An antibody Fv against the UPF0147 protein ENF95_01535

The target is the UPF0147 protein ENF95_01535: MDIETIIQALSQIKDDRTVPKNIRASCEECIKDLQNENEELSVRINACISTLDEVSNDPNIPSYTRTQIWNIVSMLEALQHSS

The starting binder is an antibody Fv: VH: QVQLVQSGAEVKKPGSSVKVSCKASGGTSGSNDVSWVRQAPGQGLEWMGWINTLRGITNYAQKFQGRVIITADESSNTAYMELNSLKSEDTAVYYCAKGKLELIDVATVRVILILDIWGQGTMVTVSS VL: DIVLTQTPLSLPVSLGDQASISCRSSQSLLDSDGDSALHWYLQKPGQSPKLLIYKASNRFSGVPDRFSGSGSGTDFTLKISRVEAEDLGVYFCSQDDLDQSGTFGAGTKLELK

This is the structural model for those sequences.
Amino acid sequence: MDIETIIQALSQIKDDRTVPKNIRASCEECIKDLQNENEELSVRINACISTLDEVSNDPNIPSYTRTQIWNIVSMLEALQHSS
Amino acid sequence: QVQLVQSGAEVKKPGSSVKVSCKASGGTSGSNDVSWVRQAPGQGLEWMGWINTLRGITNYAQKFQGRVIITADESSNTAYMELNSLKSEDTAVYYCAKGKLELIDVATVRVILILDIWGQGTMVTVSS
Amino acid sequence: DIVLTQTPLSLPVSLGDQASISCRSSQSLLDSDGDSALHWYLQKPGQSPKLLIYKASNRFSGVPDRFSGSGSGTDFTLKISRVEAEDLGVYFCSQDDLDQSGTFGAGTKLELK
């Protein structure tokens, strides 16, 4: 499991036009945070998790998308613990 | 070298409950998800459910919905499986297991848990 | 629910024999990347299961190269090129998805003739 794999997963949601715009924008923000090589990996991961936590609580999030977001958070948490 | 150590064998009466513990030791590497699997004597393996120990999110197999409660205590690195309303058919060895997460379908963001670390098993006998 | 059907249920062998165990899934396990989420475990008597093969053909760390997995979609095979005494036990195929209940095949007991 690496950060590029997680970015690929976020891109699937970002590019899915059936997903509301605000949720797609949050996934794009996470990608930018993860790619910010001026920050430590743990800081980048925590920033992304914080954004995705907000998204998962959105009352308009489709159930399928919420599941995808939680899978991505699980991958980020695993990556953080393995490093 | 993460190791999973389970609580000891139990003998229970029908209608009672059992709570099996699973303590992780030897580090924090890998997934935070803990799965529970049981095996009746001479039978195959049966999934019961899993928990993400950091977020408390659970998923239960339909067969056990309403009878199983899976919990975790992050401070002690311990997960628990409680099975209620025990019947003789619940006599089995109960395993906890952990593993690594693998993204298997990028398009749908499908993730699996590959179980590479298993506890030693806890024998639960339900008899009158 | 995905049903995994293993054949044979019992496989008597002599040491040094080649062994082959089949697992068939009621639904395709193939993903968009061409991988199949089908795993193989060995359970020796009195022990917990141990992972042998993950995603159809990948040997887990420390697993001898006499074990090989193949197949895709619905049909999968585990082969042992030369059976050793330590290989005896029950072999299970499994599928698992973080979002749904996993399932196991009924098992194939590899035992001496």
């Amino acid at each position: 499991m690496d950060i590029e794999t997680i970015i690929q997963a976020l891109s699937q949601i970002k590019d899915d036009r059936t997903v509301p715009k605000n949720i797609r924008a949050s996934c794009e923000e996470c990608i930018k945070d993860l790619q910010n090589e001026n920050e430590e990996l743990s800081v980048r991961i925590n920033a992304c998790i914080s954004t995705l936590d907000e998204v998962s609580n959105d009352p308009n999030i489709p159930s399928y998308t919420r599941t995808q977001i939680w899978n991505i958070v699980s991958m980020l948490e695993a990556l953080q613990h393995s490093s | 070298q993460v190791q999973l150590v389970q609580s000891g064998a139990e003998v229970k009466k029908p209608g009672s409950s059992v709570k099996v513990s699973c303590k992780a030791s030897g580090g924090t590497s890998g997934s935070n998800d803990v799965s529970w699997v049981r095996q009746a004597p001479g039978q195959g393996l049966e999934w019961m459910g899993w928990i993400n120990t950091l977020r408390g999110i659970t998923n239960y197999a339909q067969k056990f919905q309403g009878r199983v409660i899976i919990t975790a205590d992050e401070s002690s690195n311990t997960a628990y499986m409680e099975l209620n309303s025990l019947k003789s058919e619940d006599t089995a060895v109960y395993y906890c297991a952990k593993g690594k997460l693998e993204l298997i379908d990028v398009a749908t963001v499908r993730v699996i848990l590959i179980l590479d670390i298993w506890g030693q098993g806890t024998m639960v006998t339900v008899s009158s | 629910d995905i049903v995994l059907t293993q054949t044979p249920l019992s496989l008597p062998v002599s040491l040094g024999d080649q062994a082959s165990i089949s697992c068939r899934s009621s639904q395709s396990l193939l993903d968009s990347d061409g991988d199949s989420a089908l795993h193989w475990y060995l359970q020796k008597p009195g022990q917990s299961p141990k992972l042998l093969i993950y995603k159809a053909s990948n040997r887990f760390s420390g697993v001898p190269d006499r074990f090989s997995g193949s197949g895709s979609g619905t049909d999968f095979t585990l082969k042992i090129s030369r059976v050793e005494a330590e290989d005896l036990g029950v072999y299970f195929c499994s599928q698992d998805d973080l979002d749904q209940s996993g399932t196991f095949g009924a098992g194939t007991k590899l035992e001496l003739k």

Binder residues carry the prefix VH or VL, and unprefixed residues belong to the target. Numbering runs sequentially along each chain and follows no antibody scheme. All structures and judgments of binding here come from computation, not experiment.

The site is almost entirely helical. In CDR-H3, VH V109 rests against A9, Q68 and I72 and makes a backbone hydrogen bond with N71, while VH L101, VH L103 and VH V111 gather around M75. In CDR-H2, VH R55 forms salt bridges with D53 and E77, and VH I57 lies against W70. VH N32 of CDR-H1 hydrogen-bonds to H81, and VL D99 touches T67. Each design is compared with the reference, the best design so far, which at first is the starting Fv.

Versus the reference, the VH V109Y design is predicted to be the weaker binder. Valine fits among A9, Q68 and I72, whereas the tyrosine cannot be placed reliably. A phenol ring may be too large for this space.

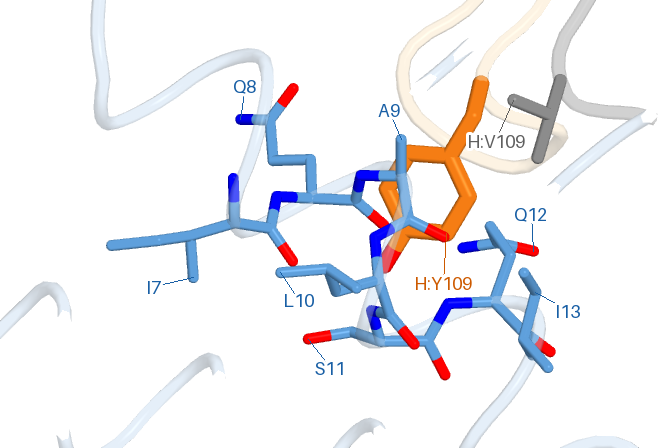
VH V109Y is overlaid on the reference pose beside target residues I7 to I13, with the old side chain gray, the new one orange and the target's residues blue. In every panel, a dashed line is a polar contact in that particular model; a bond that most other predictions lack is treated as absent in the text.

The VH V109F design looks, in the model, like a worse binder than the reference. Its pose is also uncertain. Phenylalanine lacks tyrosine's hydroxyl, so the shared setback points to aromatic bulk more than polarity, and valine stays.

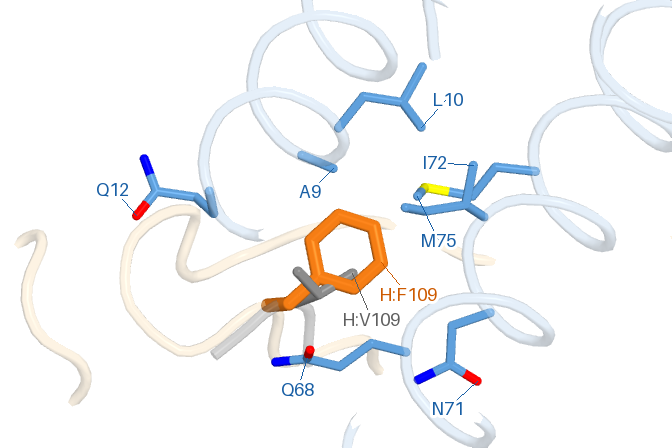
VH V109F is overlaid on the reference pose near A9, Q12, Q68, N71 and I72.

The complex bearing VH L101V is predicted to be tighter than that of the reference. Valine touches S74 and M75, as leucine does. Elsewhere, VH V109 gains contact with Q12 and VH L54 loses contact with E77. The shorter side chain may let the loop settle differently, though its own contacts do not explain the gain. This design becomes the reference.

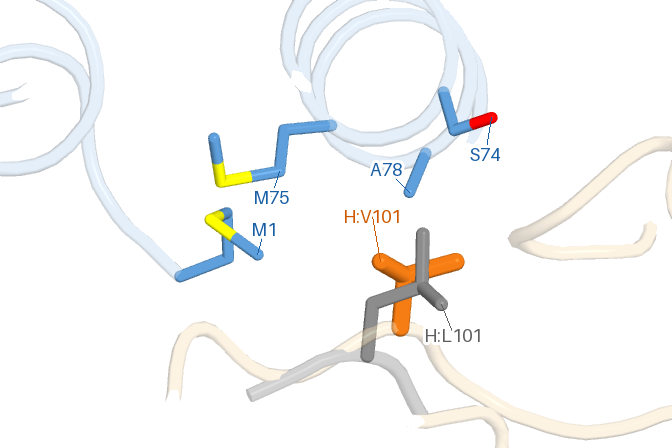
VH L101V is shown with M1, S74, M75 and A78.

Against the new reference, VH G30N is expected to bind about equally well. Glycine's backbone hydrogen bond with the backbone of A78 gives way to glancing contacts with A78 and H81, while VH R55 gains contact with V73. These changes may offset each other, and glycine is retained.

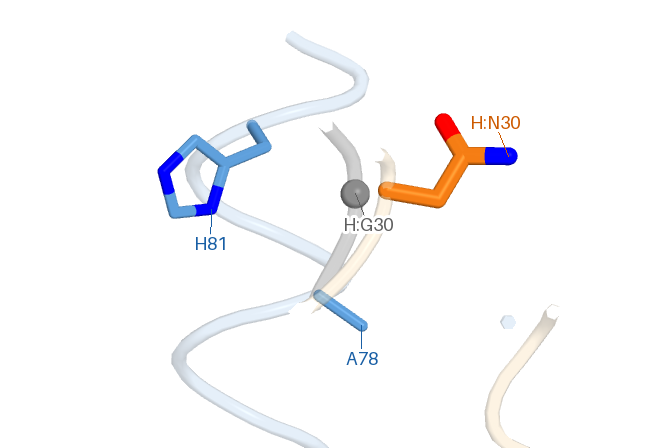
VH G30N is shown with A78 and H81.

By prediction, VH D33I looks like a far better binder than the reference. Both aspartate and isoleucine only graze S74, so the visible gains lie elsewhere: VH G30 makes a backbone hydrogen bond to H81, VH L54 returns to E77, and VL D99 meets T67. A branched hydrophobe may seat the loops better, and removing a negative charge may suit a site containing E77. The substitution joins VH L101V in the reference.

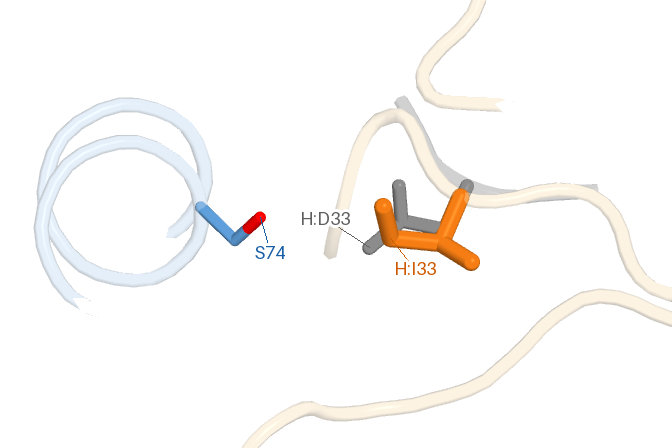
VH D33I is shown beside S74.

With VH V109I, the modelled complex is about as tight as the reference. Isoleucine keeps all of valine's contacts and also reaches I13, but neighboring VH T108 loses its backbone hydrogen bond to Q68. The pocket seems to accept one more carbon without net benefit, and the reference stands.

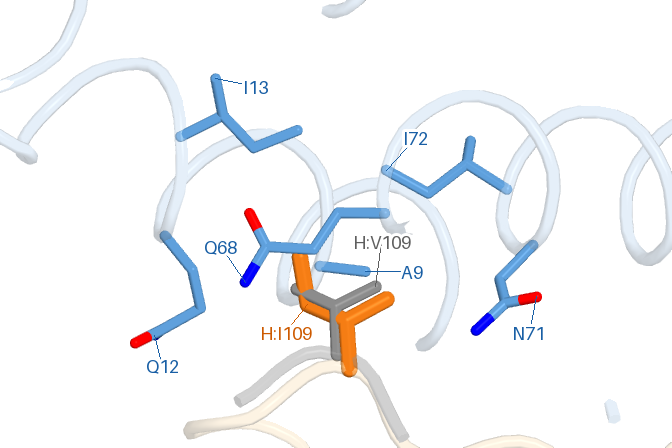
VH V109I is shown among A9, Q12, I13, Q68, N71 and I72.

Compared with the reference, VH N32S is predicted to be an equally good binder. In this reference the asparagine hydrogen-bonds to E77. Serine preserves that bond and sits closely against E77, although the bond from VH G30 to H81 disappears. Either small polar side chain apparently serves the carboxylate, and asparagine is kept.

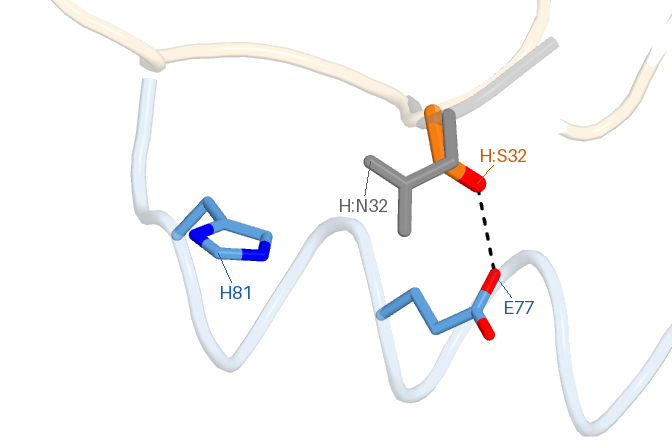
VH N32S is shown with E77 and H81.

The VH T108S design looks neither better nor worse than the reference in computed binding. The hydrogen bond to Q68 comes from the backbone, which probably explains why it survives the loss of threonine's methyl group. VH R55 loses its packing against E77 without evident cost. The substitution is not adopted.

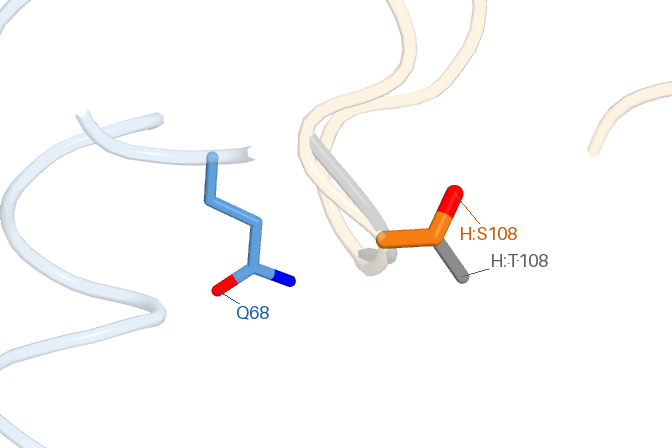
VH T108S is shown beside Q68.

The complex bearing VH E102P is predicted to be far looser than that of the reference. The glutamate has no persistent contact with the target, and the proline design yields no dependable pose. Proline restricts the backbone and removes its amide hydrogen, so it may distort the loop between VH V101 and VH L103, which both face the target. Glutamate stays.

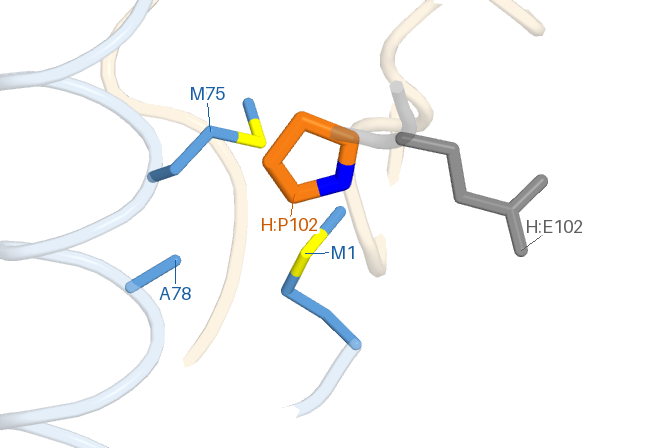
VH E102P is shown with M1, M75 and A78.

Versus the reference, the reversal VH V101L is computed to bind about as well. Valine's contact with M75 is exchanged for leucine's with S74. VH N52 gains a hydrogen bond to S74, while VH R55 parts from W70 and VH V109 from Q12. Valine remains, but its earlier advantage does not recur with VH I33 present, so it may be modest or dependent on context.

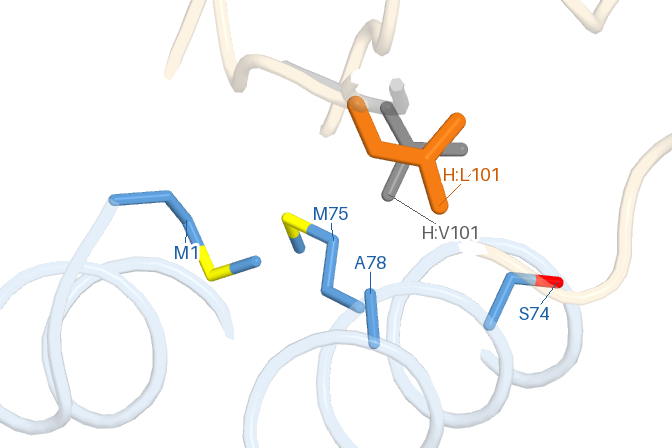
VH V101L is shown with M1, S74, M75 and A78.

In the model, VH L54V looks like a better binder than the reference. Leucine presses against E77, whereas valine only brushes it, and VH R55 also loses its packing there while keeping the salt bridge. Less hydrocarbon around the carboxylate may leave it freer to meet water and polar partners, although no new contact confirms this. The design becomes the reference.

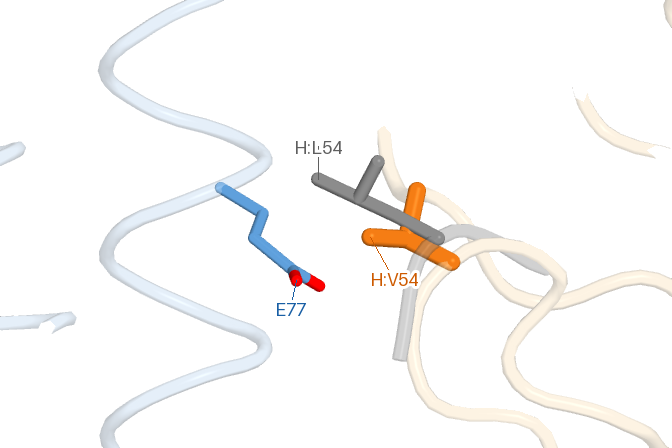
VH L54V is shown beside E77.

The complex bearing VH A107K is expected to be about as tight as the reference. Alanine and lysine both make only marginal contact with Q12. The position appears to have room for a long, charged side chain but no partner for it, and alanine is kept.

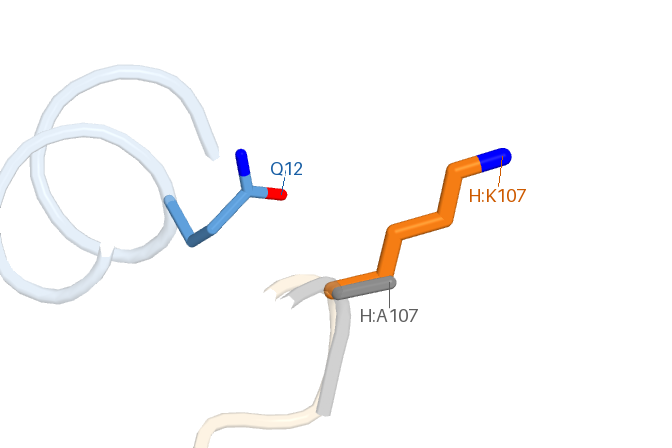
VH A107K is shown beside Q12.

Relative to the reference, VH S31M is predicted to be a much weaker binder. Serine lightly touches A78, and methionine finds no lasting contact. VH G30 loses its bond to H81, and VH N32 loses both its hydrogen bond and its packing with E77, which VH V54 and VH R55 now press against. The larger side chain probably displaces CDR-H1, so serine stays.

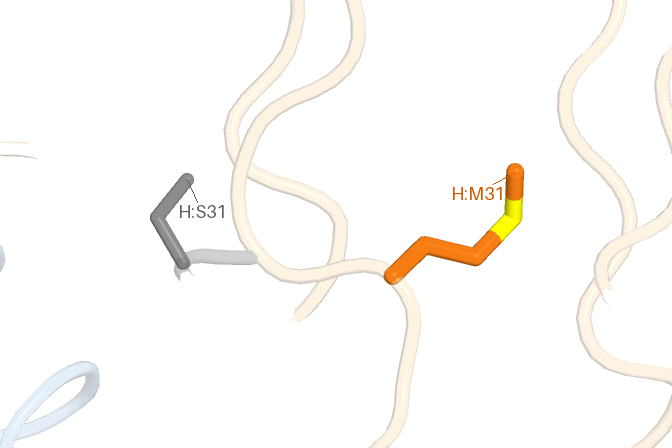
VH S31M is shown with the earlier binder overlaid on the new pose and no target residue near enough to draw.

As modelled, VH N32L looks like a far worse binder than the reference. Leucine lies against E77 and H81, but its side chain cannot replace asparagine's hydrogen bond to E77. The bond from VH G30 to H81 also goes, yet VH N32S loses that one without penalty. The likelier cause is therefore a hydrophobe where E77 favors a donor, and asparagine remains.

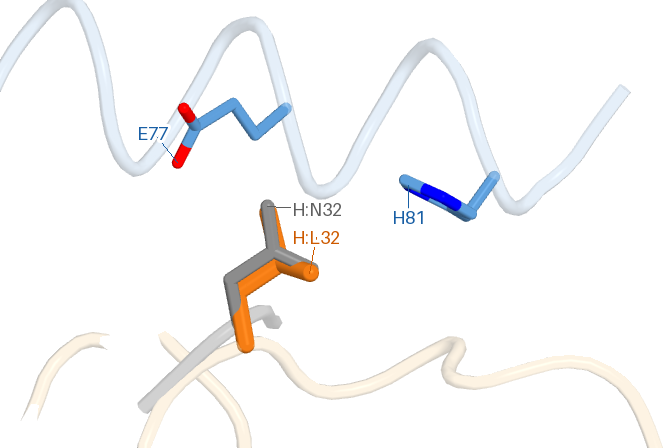
VH N32L is shown with E77 and H81.

With VH V109I, now alongside VH V54, the predicted complex is about as tight as the reference. Isoleucine again adds contact with I13 while the bond between VH T108 and Q68 is lost. The same trade thus appears in both backgrounds, and valine is retained.

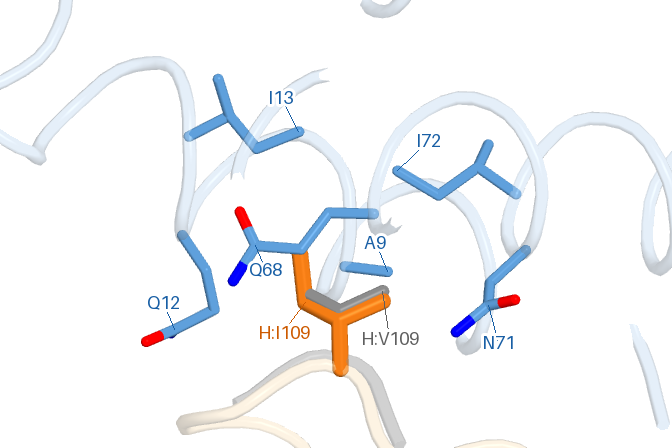
VH V109I is shown among A9, Q12, I13, Q68, N71 and I72.

Versus the reference, VH T28Y is expected to be an equally good binder. Threonine touches H81, and tyrosine covers A78 as well. However, VH G30 loses its bond to H81, VH N32 its packing against E77, and VH V101 its contact with M75. These losses seem to cancel the ring's added surface, and the reference is unchanged.

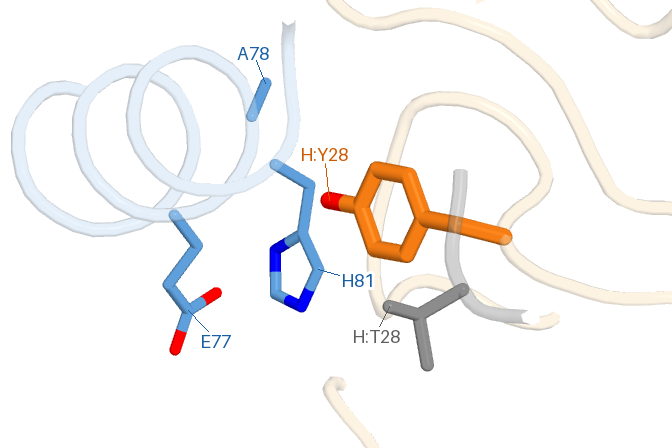
VH T28Y is shown with E77, A78 and H81.

The best design overall carries VH D33I/L54V/L101V. It is predicted to bind far better than the starting Fv, and its interface is modelled with confidence.

Its sequence is: VH: QVQLVQSGAEVKKPGSSVKVSCKASGGTSGSNIVSWVRQAPGQGLEWMGWINTVRGITNYAQKFQGRVIITADESSNTAYMELNSLKSEDTAVYYCAKGKVELIDVATVRVILILDIWGQGTMVTVSS VL: DIVLTQTPLSLPVSLGDQASISCRSSQSLLDSDGDSALHWYLQKPGQSPKLLIYKASNRFSGVPDRFSGSGSGTDFTLKISRVEAEDLGVYFCSQDDLDQSGTFGAGTKLELK

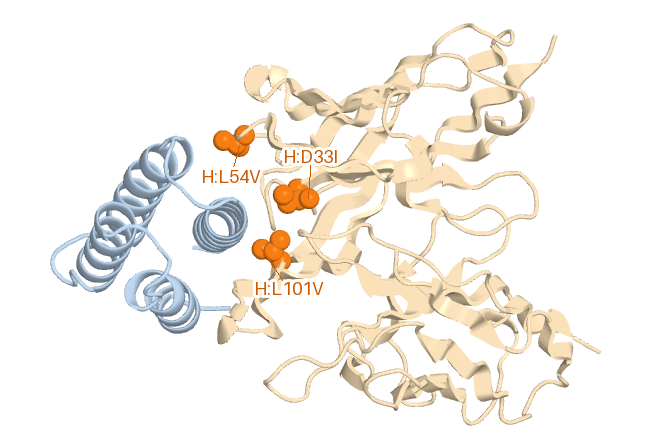
The whole final complex is shown with the target pale blue, the binder pale orange and the side chains of VH D33I/L54V/L101V as orange spheres.

The predictions favor compact aliphatic side chains where CDR-H3 meets the helices. Valine or isoleucine at VH 109 suits the pocket of A9, Q12, Q68 and I72, and backbone hydrogen bonds tie the loop to Q68 and N71. VH V101, VH L103 and VH V111 surround M75, with leucine also acceptable at VH 101 once VH I33 is present. Other contacts go untested by substitution: VH V106 with Q8 and Q12, VH R55 and VH I57 with W70, and VL D99 with T67 and N71.

Around E77, the predictions favor polar partners: a small hydrogen-bond donor at VH 32, supported by VH N52 and the salt bridge from VH R55. They also prefer valine to leucine at VH 54 and, strongly, isoleucine to aspartate at VH 33. They disfavor aromatic rings at VH 109, proline at VH 102, methionine at VH 31 and leucine at VH 32. Several of the largest effects arise at residues that scarcely meet the target, which suggests that shaping the loops matters as much as adding contacts.